User: The target is peptide methionine sulfoxide reductase MsrB: MSTSDKISKSEDEWRRQLTPIQYDILRKRGTERPFSGAYHNHHVDGVYHCAGCGLDLFRSDAKFDSGCGWPSYFQPTASDRIIEKPDNSHGMVRTEVICRRCGGHLGHVFNDGPAPTGLRYCINSAAITFIPDPPAPKPE

The starting nanobody, numbered sequentially along its chain, is: QLQLVESGGGLVQAGGSMRLSCAASRNISDYAMGWHRQAPGKQRELVAKIIDEKTDYADSVKGRFTISRDNTKNTVYLQMNSLKVEDTAVYYCAAIEYRLMYRYWGQGTQVTVSS

The predicted pose of the binder on its target:
């Protein structure tokens, strides 16, 4: 994904577009409380998109029950959908996960995930929205 | 960093009771605490959680299991009553710091319910 695909808006524009919790997380790098969001216990086939810009980020096929209290994925839809940055806040070295298109904060990634990747992308529910897959066609 | 040690597991007859303990190496007041279990051939599942003073339970254990915490002792408990054979599993204590998304696990304790 090239730099020409990126989105830039003023903070006032983001504030008008986003709910307060979405703004706090996507733009101010907040973290929702564990087990409080819409998607930590969500098991529907489909695609999770950035709540800020609509970029497809994660598929349900990669979603797993981590027990952490946030929706968890072992990989994004493609490696060029996200940016991973070092995060040294709170006396810990973590890897921040950011939307490639709008720069919104999504969550963090850890090395304690399942096969095939061994990764756990731990994502705030308020940073994403879900679009279900259409129903499968009936066999003819 | 944070270390969790479970104790209290063992063998118990169906209909019996057992209490598990999880000792933490530091203050747990800023953590969401929970118990998970993994039966043979199954995925690990959340059984009970406690966040501040609010508790919640899996449907399969509601009314039989009680989670509690004593922040002065840095300990979380799981009281298990009316045990069934299907409760047989390794039980794990888990802790999640509210701001970090990082999860700490204990080493697990075996609970075996015989009929």
């Amino acid at each position: 994904m090239s730099t020409s695909d990126k989105i830039s808006k003023s903070e006032d524009e983001w504030r008008r577009q986003l709910t307060p919790i979405q703004y706090d997380i996507l733009r101010k790098r907040g973290t929702e409380r564990p087990f409080s969001g819409a998607y930590h216990n969500h098991h529907v086939d489909g695609v999770y998109h950035c709540a800020g810009c609509g970029l497809d980020l994660f598929r349900s096929d990669a979603k797993f029950d981590s027990g952490c209290g946030w929706p968890s994925y072992f990989q994004p839809t493609a490696s060029d959908r996200i940016i991973e940055k070092p995060d040294n806040s709170h006396g810990m070295v973590r890897t921040e996960v950011i939307c490639r298109r709008c720069g919104g904060h999504l969550g963090h990634v850890f090395n304690d995930g399942p096969a095939p990747t061994g990764l756990r992308y731990c994502i705030n529910s308020a940073a994403i929205t879900f679009i279900p897959d259409p129903p499968a066609p009936k066999p003819e | 960093q944070l270390q969790l040690v479970e104790s209290g597991g063992g063998l118990v007859q169906a209909g019996g009771s057992m209490r598990l303990s999880c000792a933490a190496s530091r203050n747990i007041s800023d953590y969401a605490m929970g118990w998970h279990r993994q039966a043979p051939g199954k995925q690990r599942e959340l059984v009970a959680k406690i966040i501040d003073e609010k508790t919640d339970y899996a449907d399969s254990v509601k009314g039989r299991f009680t989670i509690s915490r004593d922040n002065t002792k840095n300990t979380v408990y799981l009281q298990m009553n009316s045990l069934k054979v299907e409760d047989t599993a390794v039980y794990y204590c888990a802790a999640i710091e509210y701001r970090l998304m990082y999860r700490y696990w204990g080493q697990g304790t075996q609970v075996t319910v015989s009929s």

The structures and binding effects discussed here, however plausible, are computed rather than measured.

Does M101->W, in the binder's CDR3 loop, make it stick better to the target?

Expert: No, it is predicted to make binding worse, so the starting design remains the incumbent, the best so far. Neither has a reliable pose on the target, so contacts cannot explain the loss.

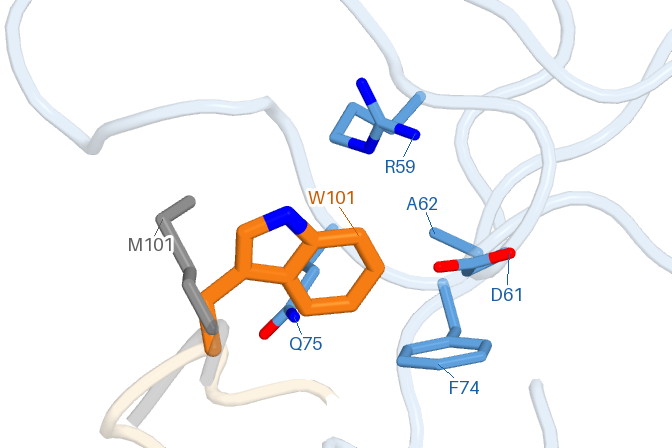
M101->W near target R59, D61 and F74, with the old binder laid onto the new pose, the old side chain gray, the new one orange and target residues blue. Here and below, any dashes link polar atoms that lie close in one sampled model; the text follows the consensus of the predictions, so the two can differ.

User: Would the CDR3 mutant R99->Y/R103->Y be preferred over the incumbent?

Expert: No, neither is predicted to bind better. Trading two positive charges for aromatic rings leaves the binder's placement uncertain, and both arginines stay.

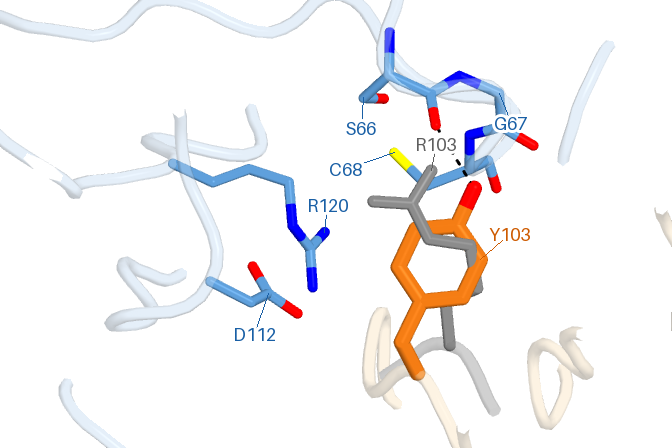
R103->Y with target S66, G67, C68, D112 and R120.

User: Does Y31->L, in CDR1, make this a weaker binder?

Expert: Yes, it is predicted to be weaker, so Y31 stays. Leucine lacks tyrosine's ring and hydroxyl, but without a dependable pose it is unclear whether either meets the target.

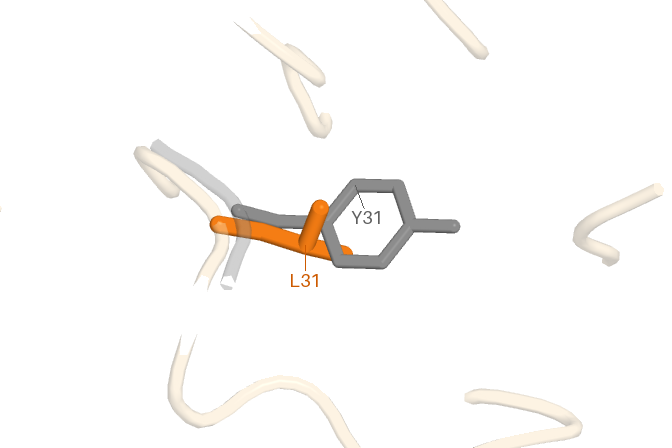
Y31->L, with no target residue close enough to be drawn.

User: Does the CDR3 mutant M101->Y still hold onto the target as well as before?

Expert: No, it is expected to hold on less well and is dropped. Its placement is unresolved, though a rigid ring may be a poor substitute for flexible methionine.

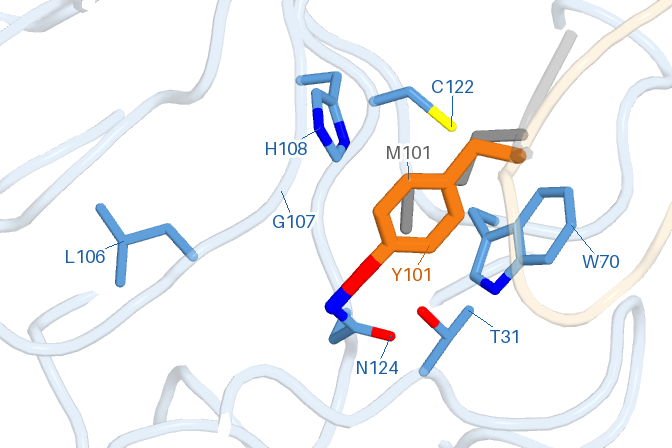
M101->Y with target T31, W70, H108, C122 and N124.

User: Where does R99->W, also in CDR3, land relative to the incumbent?

Expert: On par in the predictions, so R99 stays. A large aromatic side chain here brings no evident advantage and does not settle how the binder docks.

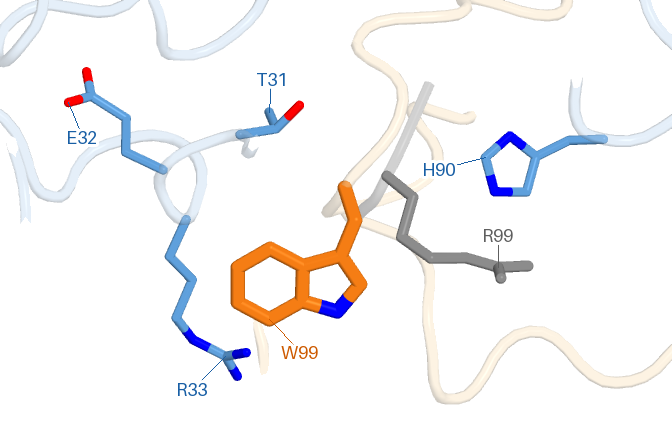
R99->W with target T31, E32, R33 and H90.

User: Can Y98->W/R99->S, at neighboring CDR3 positions, be regarded as beneficial?

Expert: No, the pair is computed to be inconsequential and is not kept. One side chain grows while the other shrinks, and the pose remains uncertain. Each replacement could be neutral, or their effects could cancel.

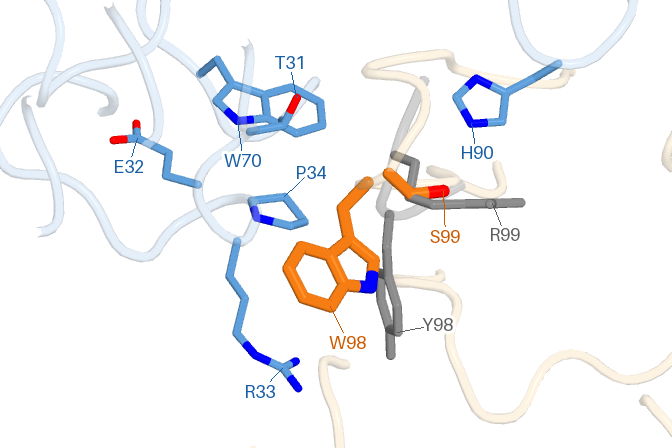
Y98->W/R99->S with target T31, R33, P34, W70 and H90.

User: Does M101->R, in CDR3, make the binder stick better?

Expert: No, predicted binding is worse, and methionine stays. There are no trustworthy contacts to inspect, but the position may prefer a nonpolar chain to a charged one.

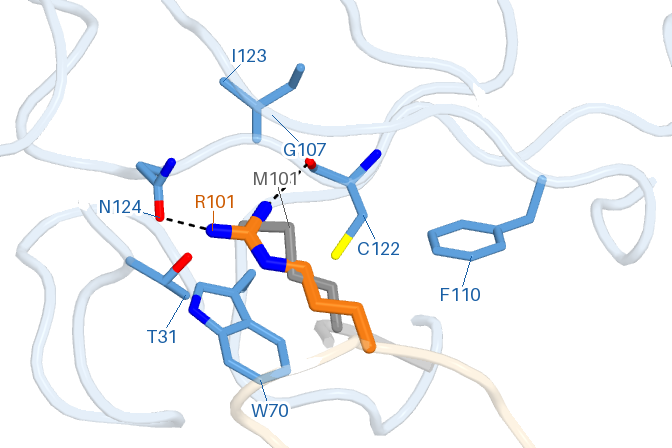
M101->R with target T31, W70, F110, C122 and N124.

User: Would R103->S, farther along CDR3, be preferred over the incumbent?

Expert: No, the incumbent is predicted to bind better and remains. The mutant has no settled pose either. Simply exchanging the positive charge for a small polar group does not appear to help.

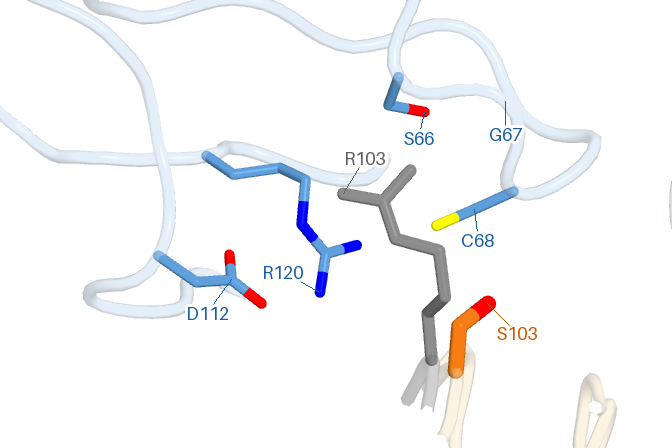
R103->S with target S66, G67, C68, D112 and R120.

User: Does I96->W, near the start of CDR3, weaken the binder?

Expert: Yes, modelled binding is weaker, so I96 is retained. Tryptophan may be too bulky to replace compact, branched isoleucine, although the docking is too uncertain to show a clash.

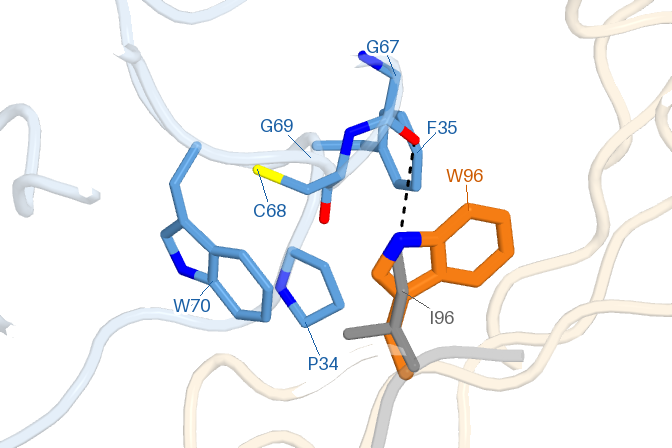
I96->W with target P34, F35, C68 and W70.

User: The binder's R103 has no reliably assigned contacts. Does R103->M hold onto the target as well as before?

Expert: Yes, and far better according to the predictions, making it the new incumbent. The binder now has a credible pose, with M103 resting against target C68 and R120.

A flexible, uncharged chain probably suits the cysteine and the hydrocarbon stretch of R120, whose charge might repel another arginine. Removing the charge seems insufficient, since serine fares worse and tyrosine brings no gain in its double mutant.

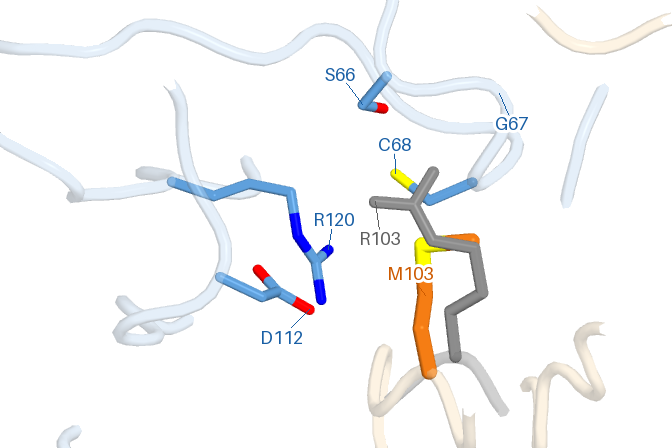
R103->M with target S66, G67, C68, D112 and R120.

User: In this incumbent, CDR3's Y102 lies against target M92 and F110. Where does Y102->L land?

Expert: Below the incumbent in predicted binding, so Y102 stays. Leucine reaches the same target residues, and the contacts alone do not explain the drop. A broad aromatic ring may cover this nonpolar surface better than a branched chain.

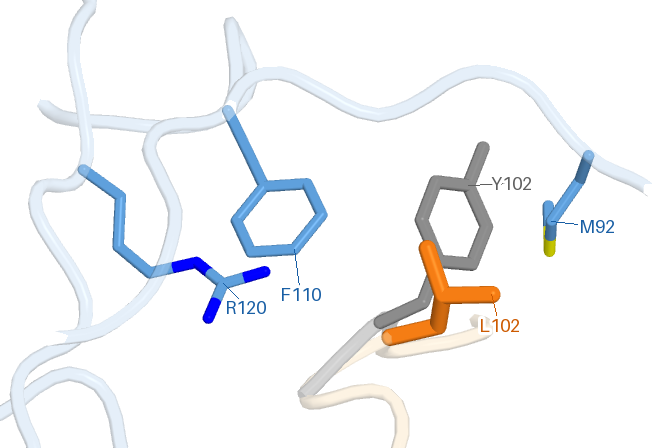
Y102->L with target M92, F110 and R120.

User: In CDR3, Y98 sits against target P34, while R99 only grazes target T31, H90 and R94. Can Y98->F/R99->P be regarded as beneficial?

Expert: Yes, it is predicted to be beneficial, and both replacements join R103->M in the incumbent. F98 contacts target T31, E32, R33, P34 and W70. P99 nestles against target T31 and forms a backbone hydrogen bond to it. A salt bridge between binder D52 and target R33 is lost.

Shedding the hydroxyl may let the ring settle more closely, while proline may hold the loop in a suitable shape. Because they change together, neither can take sole credit.

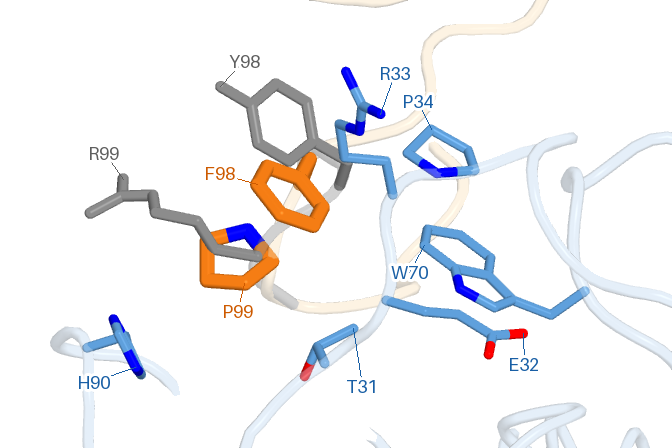
Y98->F/R99->P with target T31, E32, R33, P34, W70 and H90.

User: CDR3's M103 contacts target C68 and R120. Does M103->E make the binder stick better?

Expert: No, predicted binding is far worse, and M103 stays. The binder can no longer be placed reliably. Glutamate might look like a partner for the target's positive R120, but this spot seems to favor nonpolar packing, and partly burying a carboxylate would be costly.

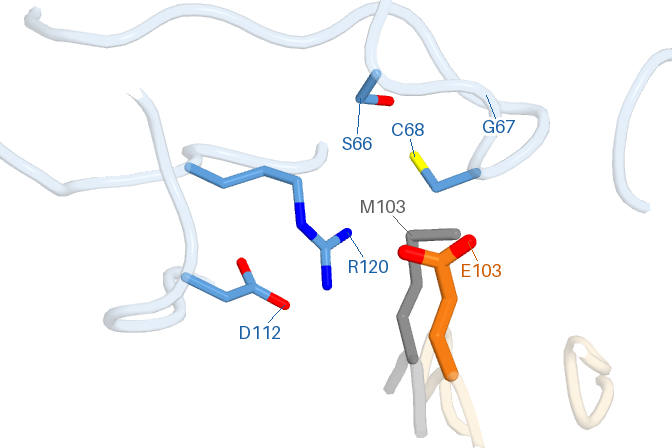
M103->E with target S66, G67, C68, D112 and R120.

User: CDR3's P99 has both packing and a backbone hydrogen bond with target T31. Would P99->T be preferred over the incumbent?

Expert: No, the incumbent is expected to bind better and keeps its proline. Threonine loses the hydrogen bond and merely brushes target T31 and R94. Binder F98 also loses contact with target T31 and E32, although the salt bridge from binder D52 to target R33 returns.

This suggests that proline's restricted backbone helps position the neighboring ring, and that the arrangement is worth more than the salt bridge.

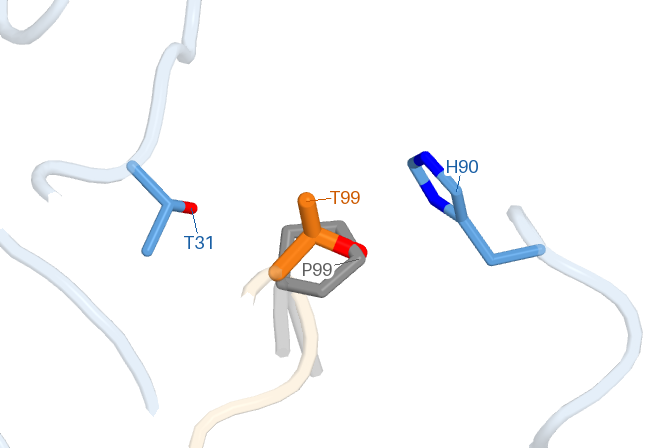
P99->T with target T31 and H90.

User: The binder's A32, in CDR1, makes no consistent contact with the target. Does A32->P make it a weaker binder?

Expert: It is predicted to be stronger, in fact, and becomes the incumbent. P32 makes only glancing contact with target P34 and F35, which hardly explains the gain. Proline may instead help by stiffening CDR1 beside the interface.

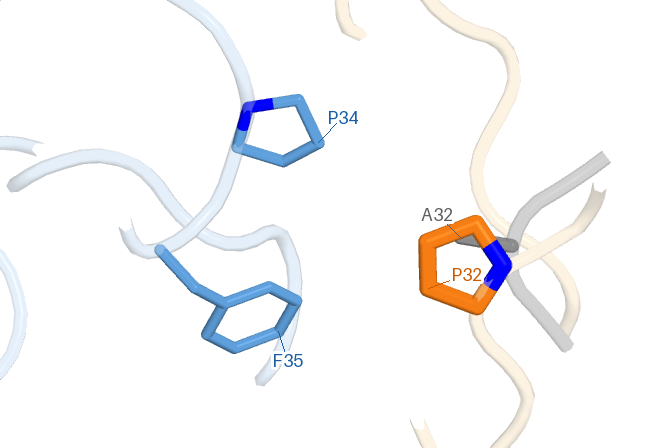
A32->P with target P34 and F35.

User: I51, in CDR2, leans on target F35. Does I51->V still hold on as well?

Expert: Yes, and it is computed to hold on even better, so valine is carried forward. V51 still meets target F35, leaving the gain unexplained by any new contact. The shorter branched side chain may fit more comfortably against the ring.

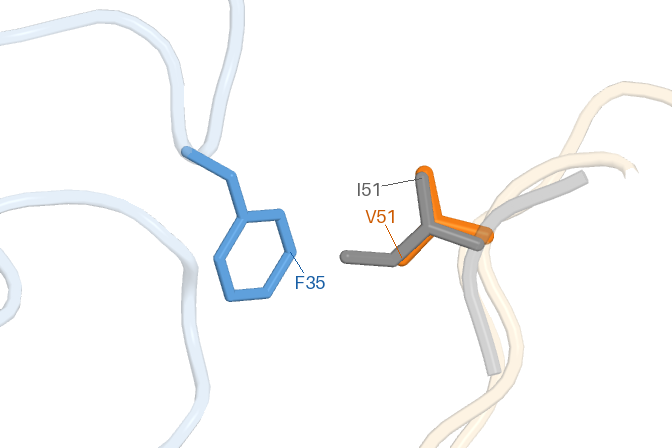
I51->V with target F35.

User: CDR3's L100 fits against target H90, M92 and R94, with a backbone hydrogen bond to R94. Where does L100->P land?

Expert: Far below the incumbent in the predictions, so L100 stays. Proline still touches target H90 and M92 but loses both the packing and the hydrogen bond with R94. Binder P99 also stops packing against target T31, and binder M101 loses its backbone hydrogen bond to target R120.

Proline has a shorter reach, lacks a backbone NH and restricts the chain's angles. The losses on both sides suggest that it distorts this stretch of the loop.

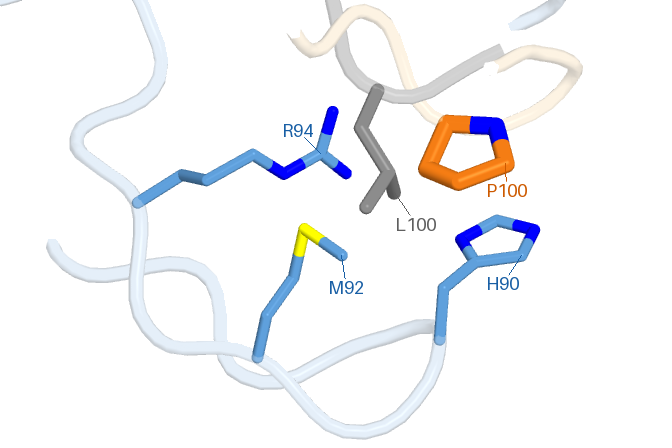
L100->P with target H90, M92 and R94.

User: CDR3's M101 sits among target T31, W70, G107, F110, C122 and N124, with a backbone hydrogen bond to target R120. Can M101->N be regarded as beneficial?

Expert: No, it is predicted to be highly detrimental and is rejected. Asparagine keeps the backbone bond and the contacts with target W70, F110 and C122, and adds a hydrogen bond to target H108. However, it no longer packs against target T31, G107 or N124, and binder P99 loses its packing with target T31.

The new bond probably cannot repay the cost of putting a short polar group in a largely nonpolar pocket. Tryptophan, tyrosine and arginine also fare worse here in the starting design, suggesting that methionine's length, slimness and lack of charge all matter.

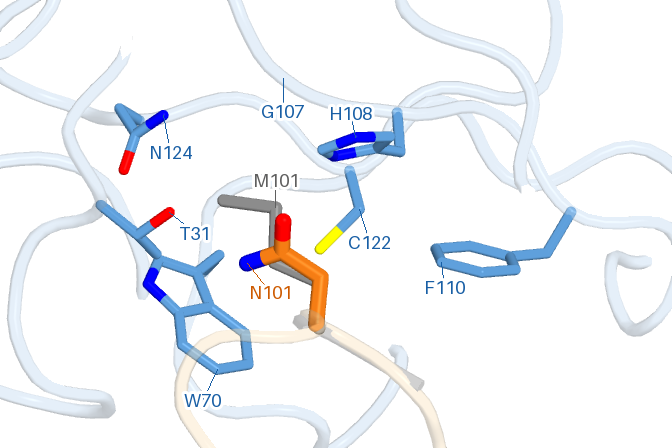
M101->N with target T31, W70, G107, H108, F110, C122 and N124.

User: Which design is best overall?

Expert: The best carries A32->P/I51->V/Y98->F/R99->P/R103->M. It is predicted to bind far better than the start, with a confidently modelled interface.

Its sequence is: QLQLVESGGGLVQAGGSMRLSCAASRNISDYPMGWHRQAPGKQRELVAKIVDEKTDYADSVKGRFTISRDNTKNTVYLQMNSLKVEDTAVYYCAAIEFPLMYMYWGQGTQVTVSS

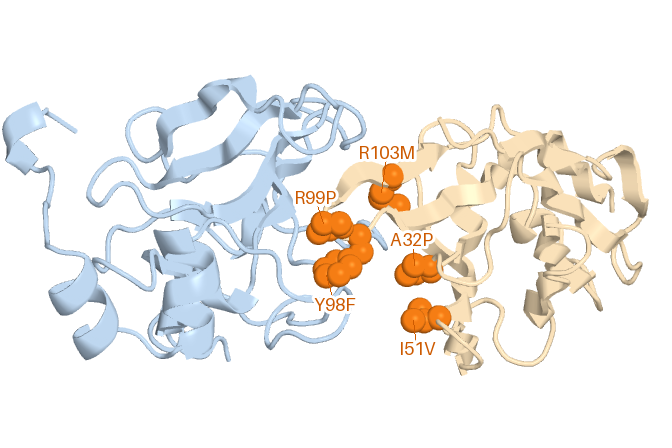
The whole final complex, with the target pale blue, the binder pale orange and side chains that differ from the start as orange spheres.

User: What does this target want from a binder?

Expert: The predictions favor a largely nonpolar CDR3 carrying the interface. Methionine suits binder position 101, in the pocket around target W70, F110 and C122, and position 103, against target C68 and R120. Leucine at 100 meets target H90, M92 and R94, while tyrosine at 102 covers target M92 and F110. Phenylalanine at 98 together with proline at 99 fits the target loop from T31 to P34. Backbone hydrogen bonds tie binder positions 99, 100 and 101 to target T31, R94 and R120.

Around target F35, compact side chains are favored: isoleucine at binder position 96, valine at 51 and proline at 32. Binder K49 also meets F35, while framework Q43 contacts target P114, and framework R44 and W105 hydrogen bond to target D112, though no mutant tests these positions.

The predictions argue against charged or small polar residues at 103, aromatic or polar substitutes at 101, tryptophan at 96, and leucine in place of the binder's Y31 or Y102. They favor proline at 32 and 99, but strongly disfavor it at 100, where it appears to disrupt the loop's backbone hydrogen bonds to the target.